Mutations in a minibinder against a CMP/dCMP-type deaminase domain-containing protein

Target sequence: MQAEKDFLRQAYQFGAEKSTDRSTQNGAILVDGSGTVVAWGANHFPEGVAETEERLQRPAKYMYVVHAETESILDAAKRGVKTEGLVMYAPWSACNECAKAIIDSGIAKVVGHKKIMEASYNQWPNSIRVAMDMFKEAGVLYELYEGDIGGVEILFNGKLFQP

Starting binder sequence: SDAAEKRRIEIGEAASAFLEKLKAKVANGEKLSSDEAMEAWLLMKAAYAEVLAPDMTDPELKKFLKDVAIELLKILVDNGFGDMQ

Predicted structure:
Amino acid sequence: MQAEKDFLRQAYQFGAEKSTDRSTQNGAILVDGSGTVVAWGANHFPEGVAETEERLQRPAKYMYVVHAETESILDAAKRGVKTEGLVMYAPWSACNECAKAIIDSGIAKVVGHKKIMEASYNQWPNSIRVAMDMFKEAGVLYELYEGDIGGVEILFNGKLFQP
Amino acid sequence: SDAAEKRRIEIGEAASAFLEKLKAKVANGEKLSSDEAMEAWLLMKAAYAEVLAPDMTDPELKKFLKDVAIELLKILVDNGFGDMQ
């Protein structure tokens, strides 16, 4: 739908603007039943953790980074926003670890973007499969928007990507 | 502590053994499975977490853990497993 496209664009835009990762920029937003965006996340180091040149390199960065999906849930917690029943717009697939946080925060639905999700699946199919299995078992709805998003550019594996 | 040192040695040896298995597989022209990639990634993270530990003071053990983690990352990237996020 047009609303899903607009929300996915907002998630991509937040990631492009706020992520400090030099290889892959990701974003996520939480939307309530009225259509209001109530929380945001981008992949970055936790607030106050120094982003030194050494730490931003692989593999050190993997030990410090908070994923966009998890950050959006934690952002809701910091804002005092109830996460039960919210819809998450997260363009590419939650890893198996973020899926745990999504489920136990009570998020009802995750909307991803087919174009970037298929690219992620080709690189990490097992983590994506485990995440999707858990969503199915826990009753979290998982939907993929099909089509181009437009109006934003992100880094994906060190290259510019136009969703 | 003695427990921490033992854990770190076990992590490094497990990671090194798995790395050698993957190297042999690639040398034989075989592809890494997604399960093997996930295990390599988890071992790489486990080893590098010990490199970063505040009480890691043994330079030879630190170098061993760091080297094996970097080699696991390299084999992942060279075989088509990009960033996790």
């Amino acid at each position: 739908m047009q609303a899903e496209k607009d929300f996915l664009r907002q998630a991509y835009q937040f990631g492009a603007e706020k992520s400090t990762d030099r290889s892959t920029q990701n974003g996520a937003i939480l939307v309530d039943g009225s259509g209001t965006v109530v929380a945001w996340g981008a992949n970055h180091f936790p607030e106050g953790v120094a982003e030194t040149e050494e730490r931003l390199q692989r593999p050190a960065k993997y030990m410090y980074v908070v994923h966009a999906e998890t950050e959006s849930i934690l952002d809701a917690a910091k804002r005092g926003v109830k996460t039960e029943g919210l819809v998450m717009y997260a363009p590419w697939s939650a890893c198996n670890e973020c899926a745990k946080a999504i489920i136990d925060s009570g998020i009802a639905k995750v909307v991803g973007h087919k174009k970037i999700m298929e690219a992620s699946y080709n690189q990490w199919p097992n983590s994506i499969r485990v995440a999707m299995d858990m969503f199915k078992e826990a009753g979290v709805l998982y939907e993929l928007y099909e089509g181009d998003i437009g109006g934003v550019e992100i880094l994906f594996n060190g290259k510019l990507f136009q969703p | 502590s003695d427990a921490a040192e033992k854990r770190r040695i076990e992590i490094g040896e497990a990671a090194s053994a798995f790395l050698e298995k993957l190297k042999a597989k690639v040398a034989n022209g075989e592809k890494l499975s997604s399960d093997e990639a996930m295990e390599a990634w988890l071992l790489m993270k486990a080893a590098y977490a010990e490199v970063l530990a505040p009480d890691m003071t043994d330079p030879e053990l630190k170098k061993f853990l760091k080297d094996v983690a970097i080699e696991l990352l390299k084999i992942l990237v060279d075989n088509g497993f990009g960033d996790m996020q």

All structures and effects on binding described here are computational predictions, not measurements.

Trial 1. The mutation L73->S replaces a leucine in the binder's third helix that rests against target R58 and P59. With L73->S, predicted binding improves. The serine only grazes these two residues, but new contacts appear elsewhere: binder K66 forms a salt bridge with target E54, binder V77 meets target R58, and binder A37 meets target W124. Binder M38 and Q85 lose contact with target S127 and H67, respectively. The smaller side chain may let the helix settle more closely against the target. This variant becomes the parent sequence.

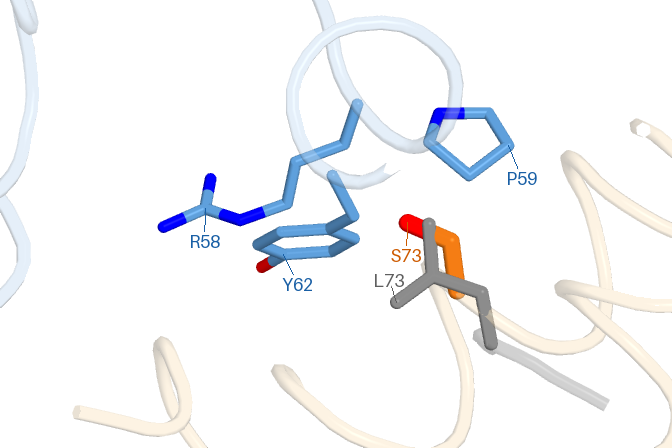
L73->S near target R58, P59 and Y62, with the old side chain in gray, the new one in orange and target residues in blue. These views use one predicted model apiece and draw its polar contacts as dashes; some don't hold up in repeat predictions, and the text doesn't count them.

Trial 2. D83->R reverses a charge in the binder's C-terminal loop. The aspartate hydrogen-bonds to target S23, T24 and Y62, forms salt bridges with R58 and K61, and makes a backbone hydrogen bond to N157, although it also lies near the like-charged target D21. By the model's reckoning, the D83->R variant is a weaker binder than the parent sequence. The pose shifts, and the arginine instead pairs with target E69, lies against W92 and hydrogen-bonds to S93, Q123 and W124. These contacts apparently do not make up for the polar network that held the aspartate, and the mutation is dropped.

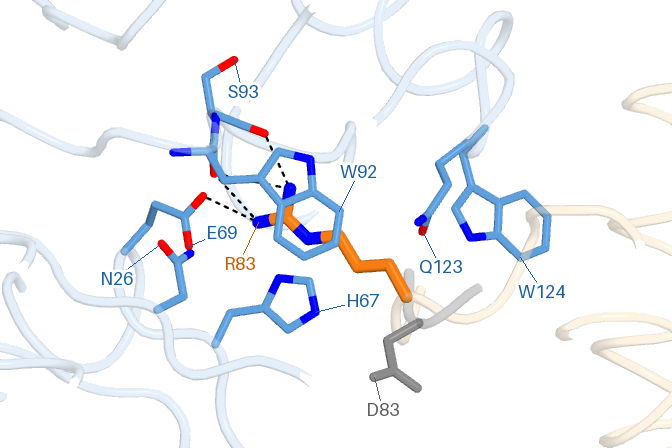
D83->R with nearby target residues, including E69, W92, S93, Q123 and W124.

Trial 3. I70->V shortens a side chain in the binder's third helix that lies just within reach of target R58 and P59. On testing I70->V, binding to the target holds steady, per the model. The valine is equally marginal to both residues, so the missing methyl group probably contributed little. The parent sequence keeps I70.

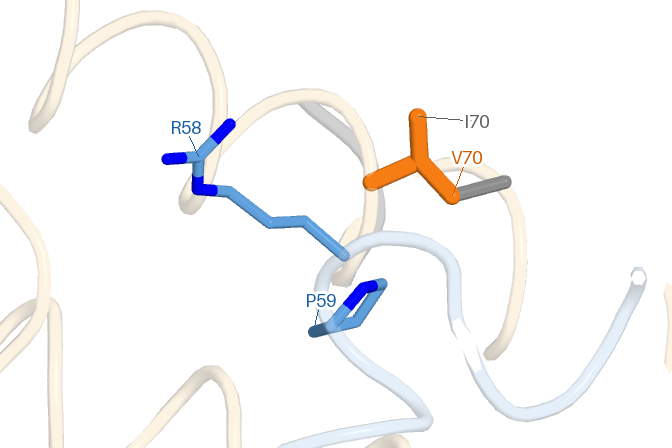
I70->V beside target R58 and P59.

Trial 4. W41->F puts a smaller aromatic ring in the binder's second helix, where the tryptophan contacts target Y62 and W124. With W41->F, computed binding is essentially unchanged. The phenylalanine reaches both residues, though binder D83 no longer lies against target Y62. A single ring seems sufficient for this aromatic patch, but it offers no advantage and W41 stays.

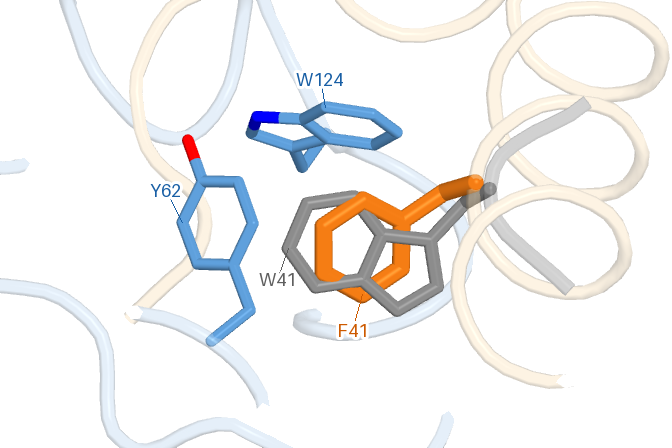
W41->F with target Y62 and W124.

Trial 5. V77->W enlarges a residue in the binder's third helix that touches target R58. The model rates the V77->W variant a stronger binder than the parent sequence. The tryptophan lies against R58 and extends to target N157. Binder S73 now hydrogen-bonds to R58 through both side chain and backbone, while binder D83 gives up its salt bridge to that arginine. A broad aromatic ring is a good partner for arginine and may hold R58 where the serine can engage it. The parent sequence now carries L73->S and V77->W.

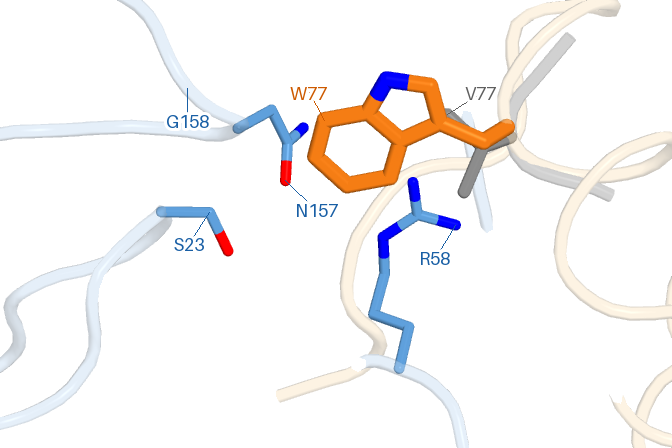
V77->W among target S23, R58, N157 and G158.

Trial 6. M44->F exchanges a flexible side chain for a rigid ring in the binder's second helix, at a site contacting target P59 and Y62. When M44->F is tried, modelled binding to the target drops. The phenylalanine keeps both contacts and binder I70 moves against target P59, but the hydrogen bonds between binder S73 and target R58 disappear. The ring may nudge this stretch of the target out of register with the third helix. M44 is retained.

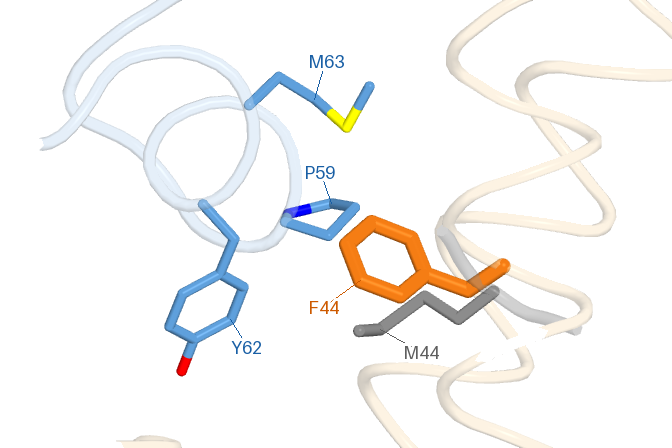
M44->F next to target P59, Y62 and M63.

Trial 7. D35->E lengthens an acidic side chain in the binder's second helix that hydrogen-bonds to target N126. With D35->E, predicted binding stays about level. The glutamate only brushes N126, and binder M38 shifts its contact from target W124 to S127. The hydrogen bond thus appears dispensable, and the parent sequence is unchanged.

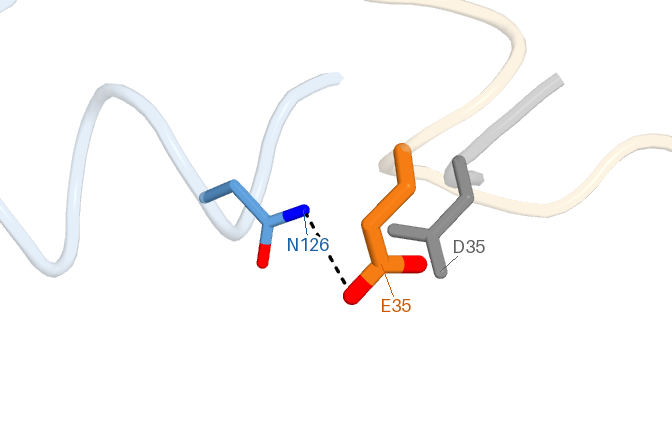
D35->E and target N126.

Trial 8. D83->E keeps the charge of this binder loop residue and adds one methylene group. In the current parent sequence, the aspartate hydrogen-bonds to target S23, T24, Y62 and N157 and forms a salt bridge with K61. By the model's estimate, the D83->E variant is a much weaker binder than the parent sequence. The glutamate preserves most of these interactions and even adds a salt bridge to target R58 and contacts with W92 and W124. However, the hydrogen bond to T24 is gone, and binder S73 loses its hold on target R58 and P59. The contacts only partly explain so large a loss, but they suggest that side-chain length matters here as well as charge. The mutation is discarded.

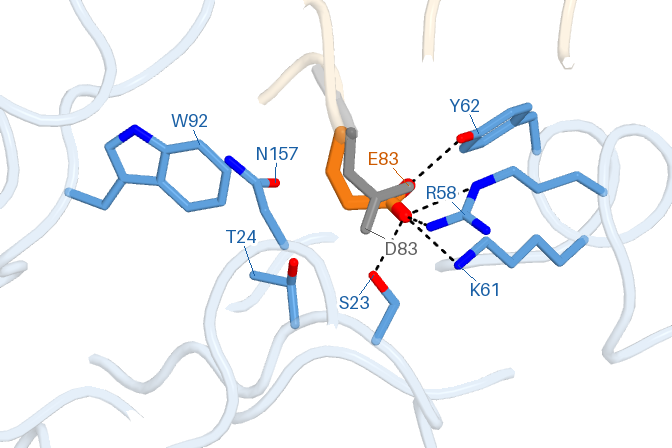
D83->E surrounded by target S23, T24, R58, K61, Y62, W92 and N157.

Trial 9. A69->W places the largest side chain at a position in the binder's third helix where alanine only skims target P59. On trying A69->W, binding to the target falls sharply, per the model. The complex can no longer be placed with confidence, so no new contacts can be assigned. There may be no room for a tryptophan, either against the target or within the binder's own fold. A69 remains.

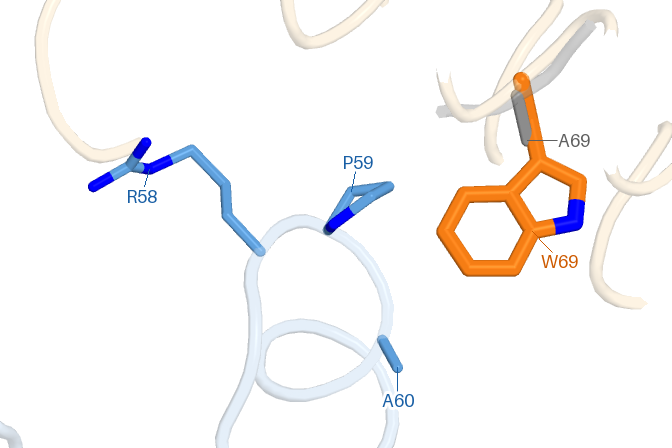
A69->W near target R58, P59 and A60.

Trial 10. D83->L substitutes a nonpolar side chain of similar size for the binder aspartate that engages target S23, T24, K61, Y62 and N157. With D83->L, predicted binding weakens greatly. The leucine lies instead against target W92, A119, Q123, F156 and N157, and the neighboring loop residues rearrange. Binder G82 loses its backbone hydrogen bond to target W124, and binder S73 its hydrogen bonds to target R58. The new nonpolar contacts seem a poor exchange for the aspartate's hydrogen bonds and salt bridge, and the mutation is not kept.

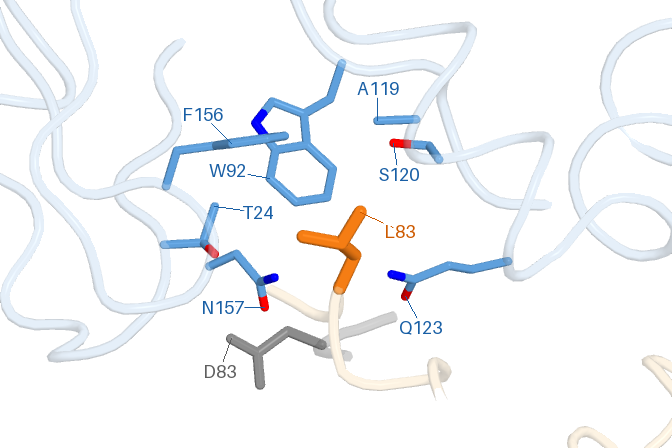
D83->L with target T24, W92, A119, S120, Q123, F156 and N157.

Trial 11. L52->H introduces a polar ring in the binder's second helix, where the leucine sits against target M63 and Y64. In the model, the L52->H variant binds less well than the parent sequence. The histidine loses M63 and stays only faintly in touch with Y64, while binder M38 gains a contact with target S127. The likely cost is the loss of nonpolar packing on this hydrophobic patch. L52 stays in place.

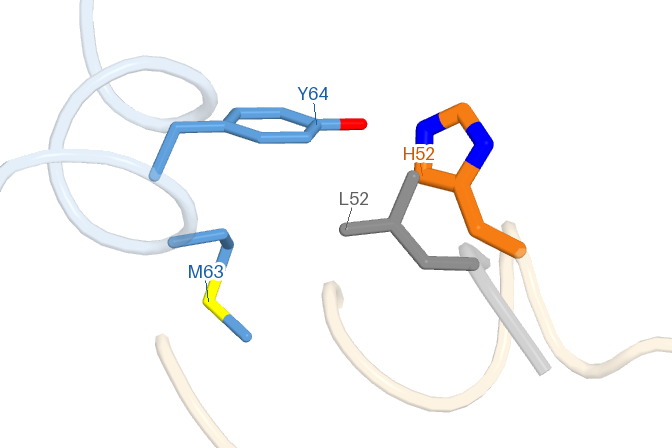
L52->H facing target M63 and Y64.

Trial 12. D83->I puts a beta-branched, nonpolar residue in the binder's loop, in place of the aspartate bonded to target S23, T24, K61, Y62 and N157. When D83->I is tested, computed binding to the target drops steeply. Much like leucine, the isoleucine turns to target W92, A119, S120, Q123, F156 and N157, and the same hydrogen bonds from binder G82 and S73 are lost. Every replacement so far forfeits the hydrogen bond to target T24, consistent with a site that needs the short reach and charge of aspartate together. The parent sequence keeps D83.

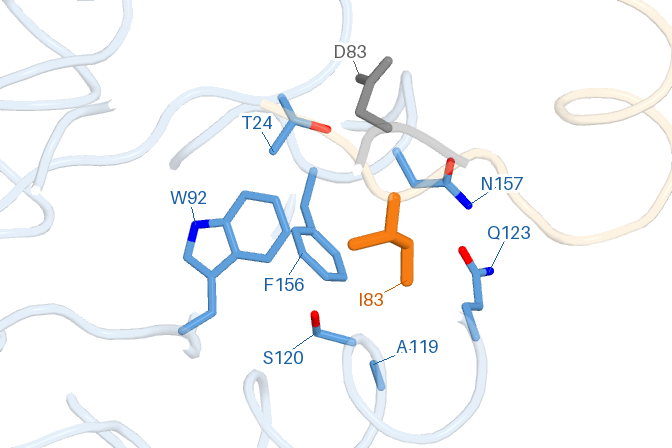
D83->I with target T24, W92, A119, S120, Q123, F156 and N157.

Trial 13. E71->Q removes a negative charge from a residue in the binder's third helix that has no consistent contact with the target. With E71->Q, predicted binding holds steady. The glutamine also stays clear of the target, so charge at this position probably matters little to the interface. The mutation is not adopted.

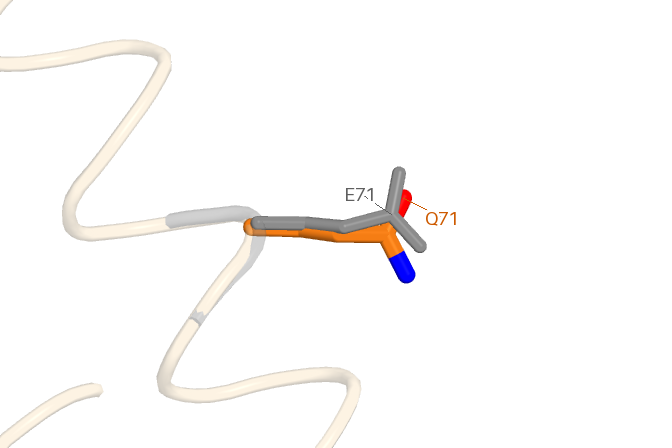
E71->Q, with no target residue close enough to be drawn.

Trial 14. A69->F sets a single aromatic ring in place of the binder alanine that lightly touches target P59. By the model's reckoning, the A69->F variant is a far weaker binder than the parent sequence. As with tryptophan, the predicted arrangement of the complex is too uncertain to read contacts from. The two results suggest that this position cannot accommodate a bulky ring, and the alanine is kept.

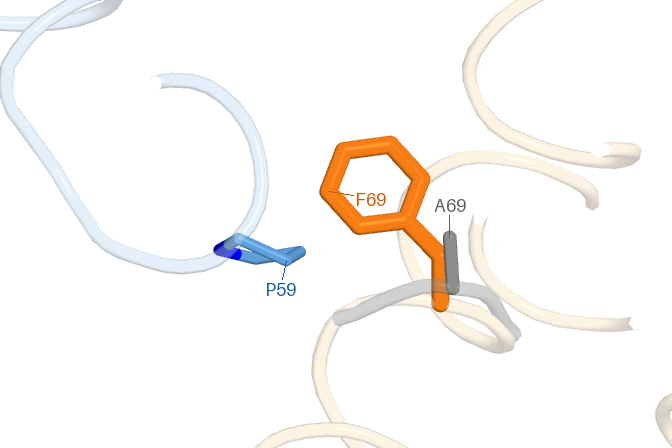
A69->F beside target P59.

Trial 15. Q85->E adds a negative charge to the binder's last residue, which lies against target W92. On trying Q85->E, modelled binding to the target changes little. The glutamate keeps the W92 contact and gains a backbone hydrogen bond with target H67. The chain end appears to accept either an amide or an acid, and the parent sequence retains Q85.

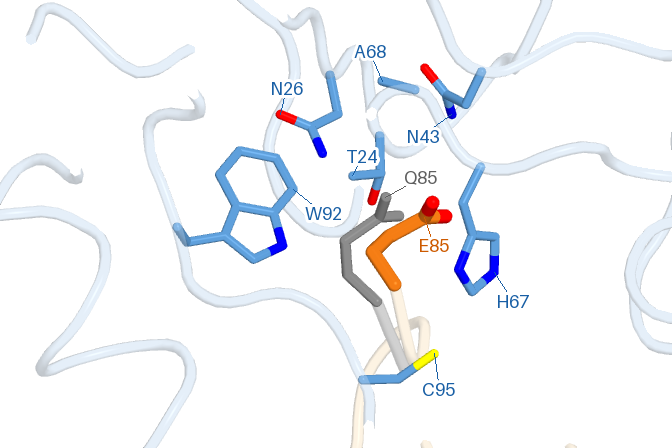
Q85->E with nearby target residues, including T24, H67, W92 and C95.

Trial 16. L52->I changes the branching of the leucine in the binder's second helix that contacts target M63 and Y64. With L52->I, predicted binding remains about the same. The isoleucine keeps M63 but loses Y64. Since histidine lost M63 and fared worse, nonpolar contact with the methionine is probably the more important of the two. L52 is left as it is.

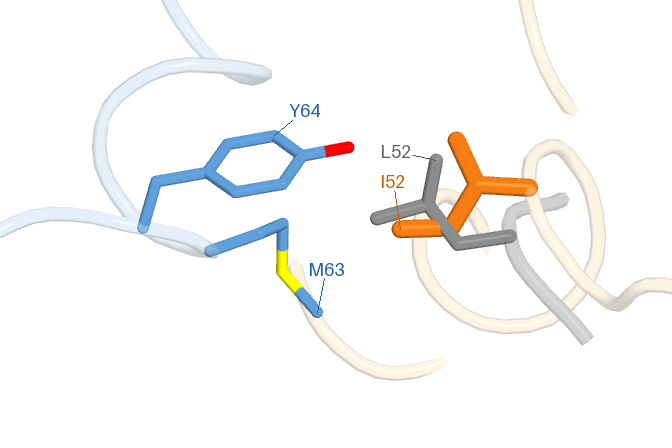
L52->I facing target M63 and Y64.

Trial 17. K74->N replaces a lysine in the binder's third helix that makes only glancing contact with target R58. The model judges the K74->N variant a stronger binder than the parent sequence. The asparagine forms a hydrogen bond to R58. The gain plausibly comes from exchanging a positive charge near the arginine for a neutral amide that can accept a hydrogen bond from it. The mutation is carried forward.

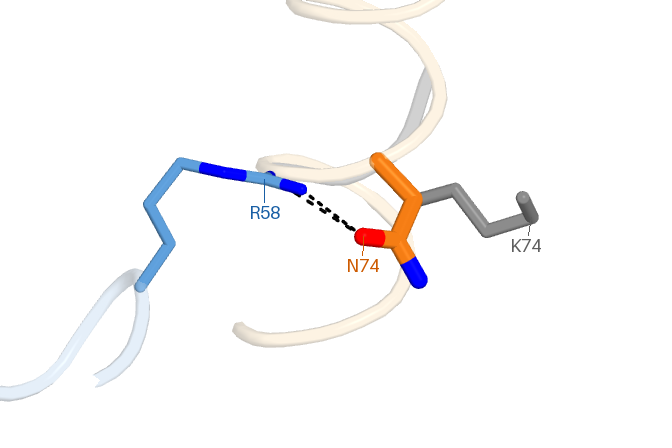
K74->N next to target R58.

The best design combines L73->S, K74->N and V77->W. It is predicted to bind far better than the starting design, and its interface is modelled with confidence.

Final binder sequence: SDAAEKRRIEIGEAASAFLEKLKAKVANGEKLSSDEAMEAWLLMKAAYAEVLAPDMTDPELKKFLKDVAIELSNILWDNGFGDMQ

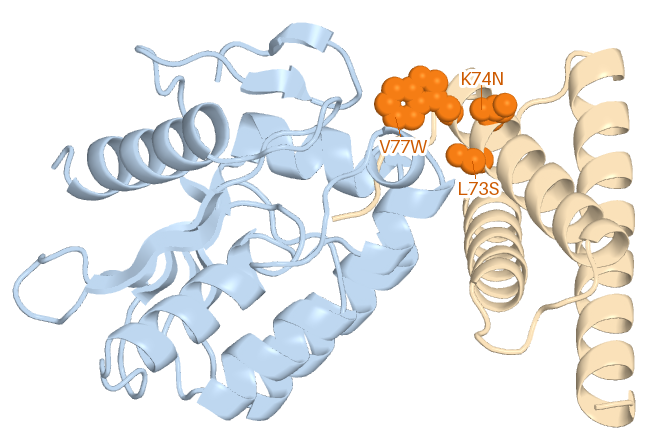
The final complex, with the target in pale blue, the binder in pale orange and the side chains that differ from the starting design as orange spheres.

The predictions favor a binder that surrounds target R58 with neutral partners: a small hydroxyl side chain at binder position 73, an amide at 74 and a broad aromatic ring at 77. Binder K66 adds a nearby salt bridge to target E54. In the C-terminal loop, they favor aspartate at 83, which fits the polar site formed by target S23, T24, K61 and Y62.

Along the binder's second helix, the predictions favor nonpolar side chains: tryptophan or phenylalanine at 41 against target Y62 and W124, methionine at 44 against target P59 and Y62, and leucine or isoleucine at 52 against target M63. Binder positions 35, 70, 71 and 85 tolerate the conservative changes tried. The substitutions predicted to weaken binding, and so best avoided, are bulky rings at 69, phenylalanine at 44, histidine at 52, and longer, positive or nonpolar replacements for D83.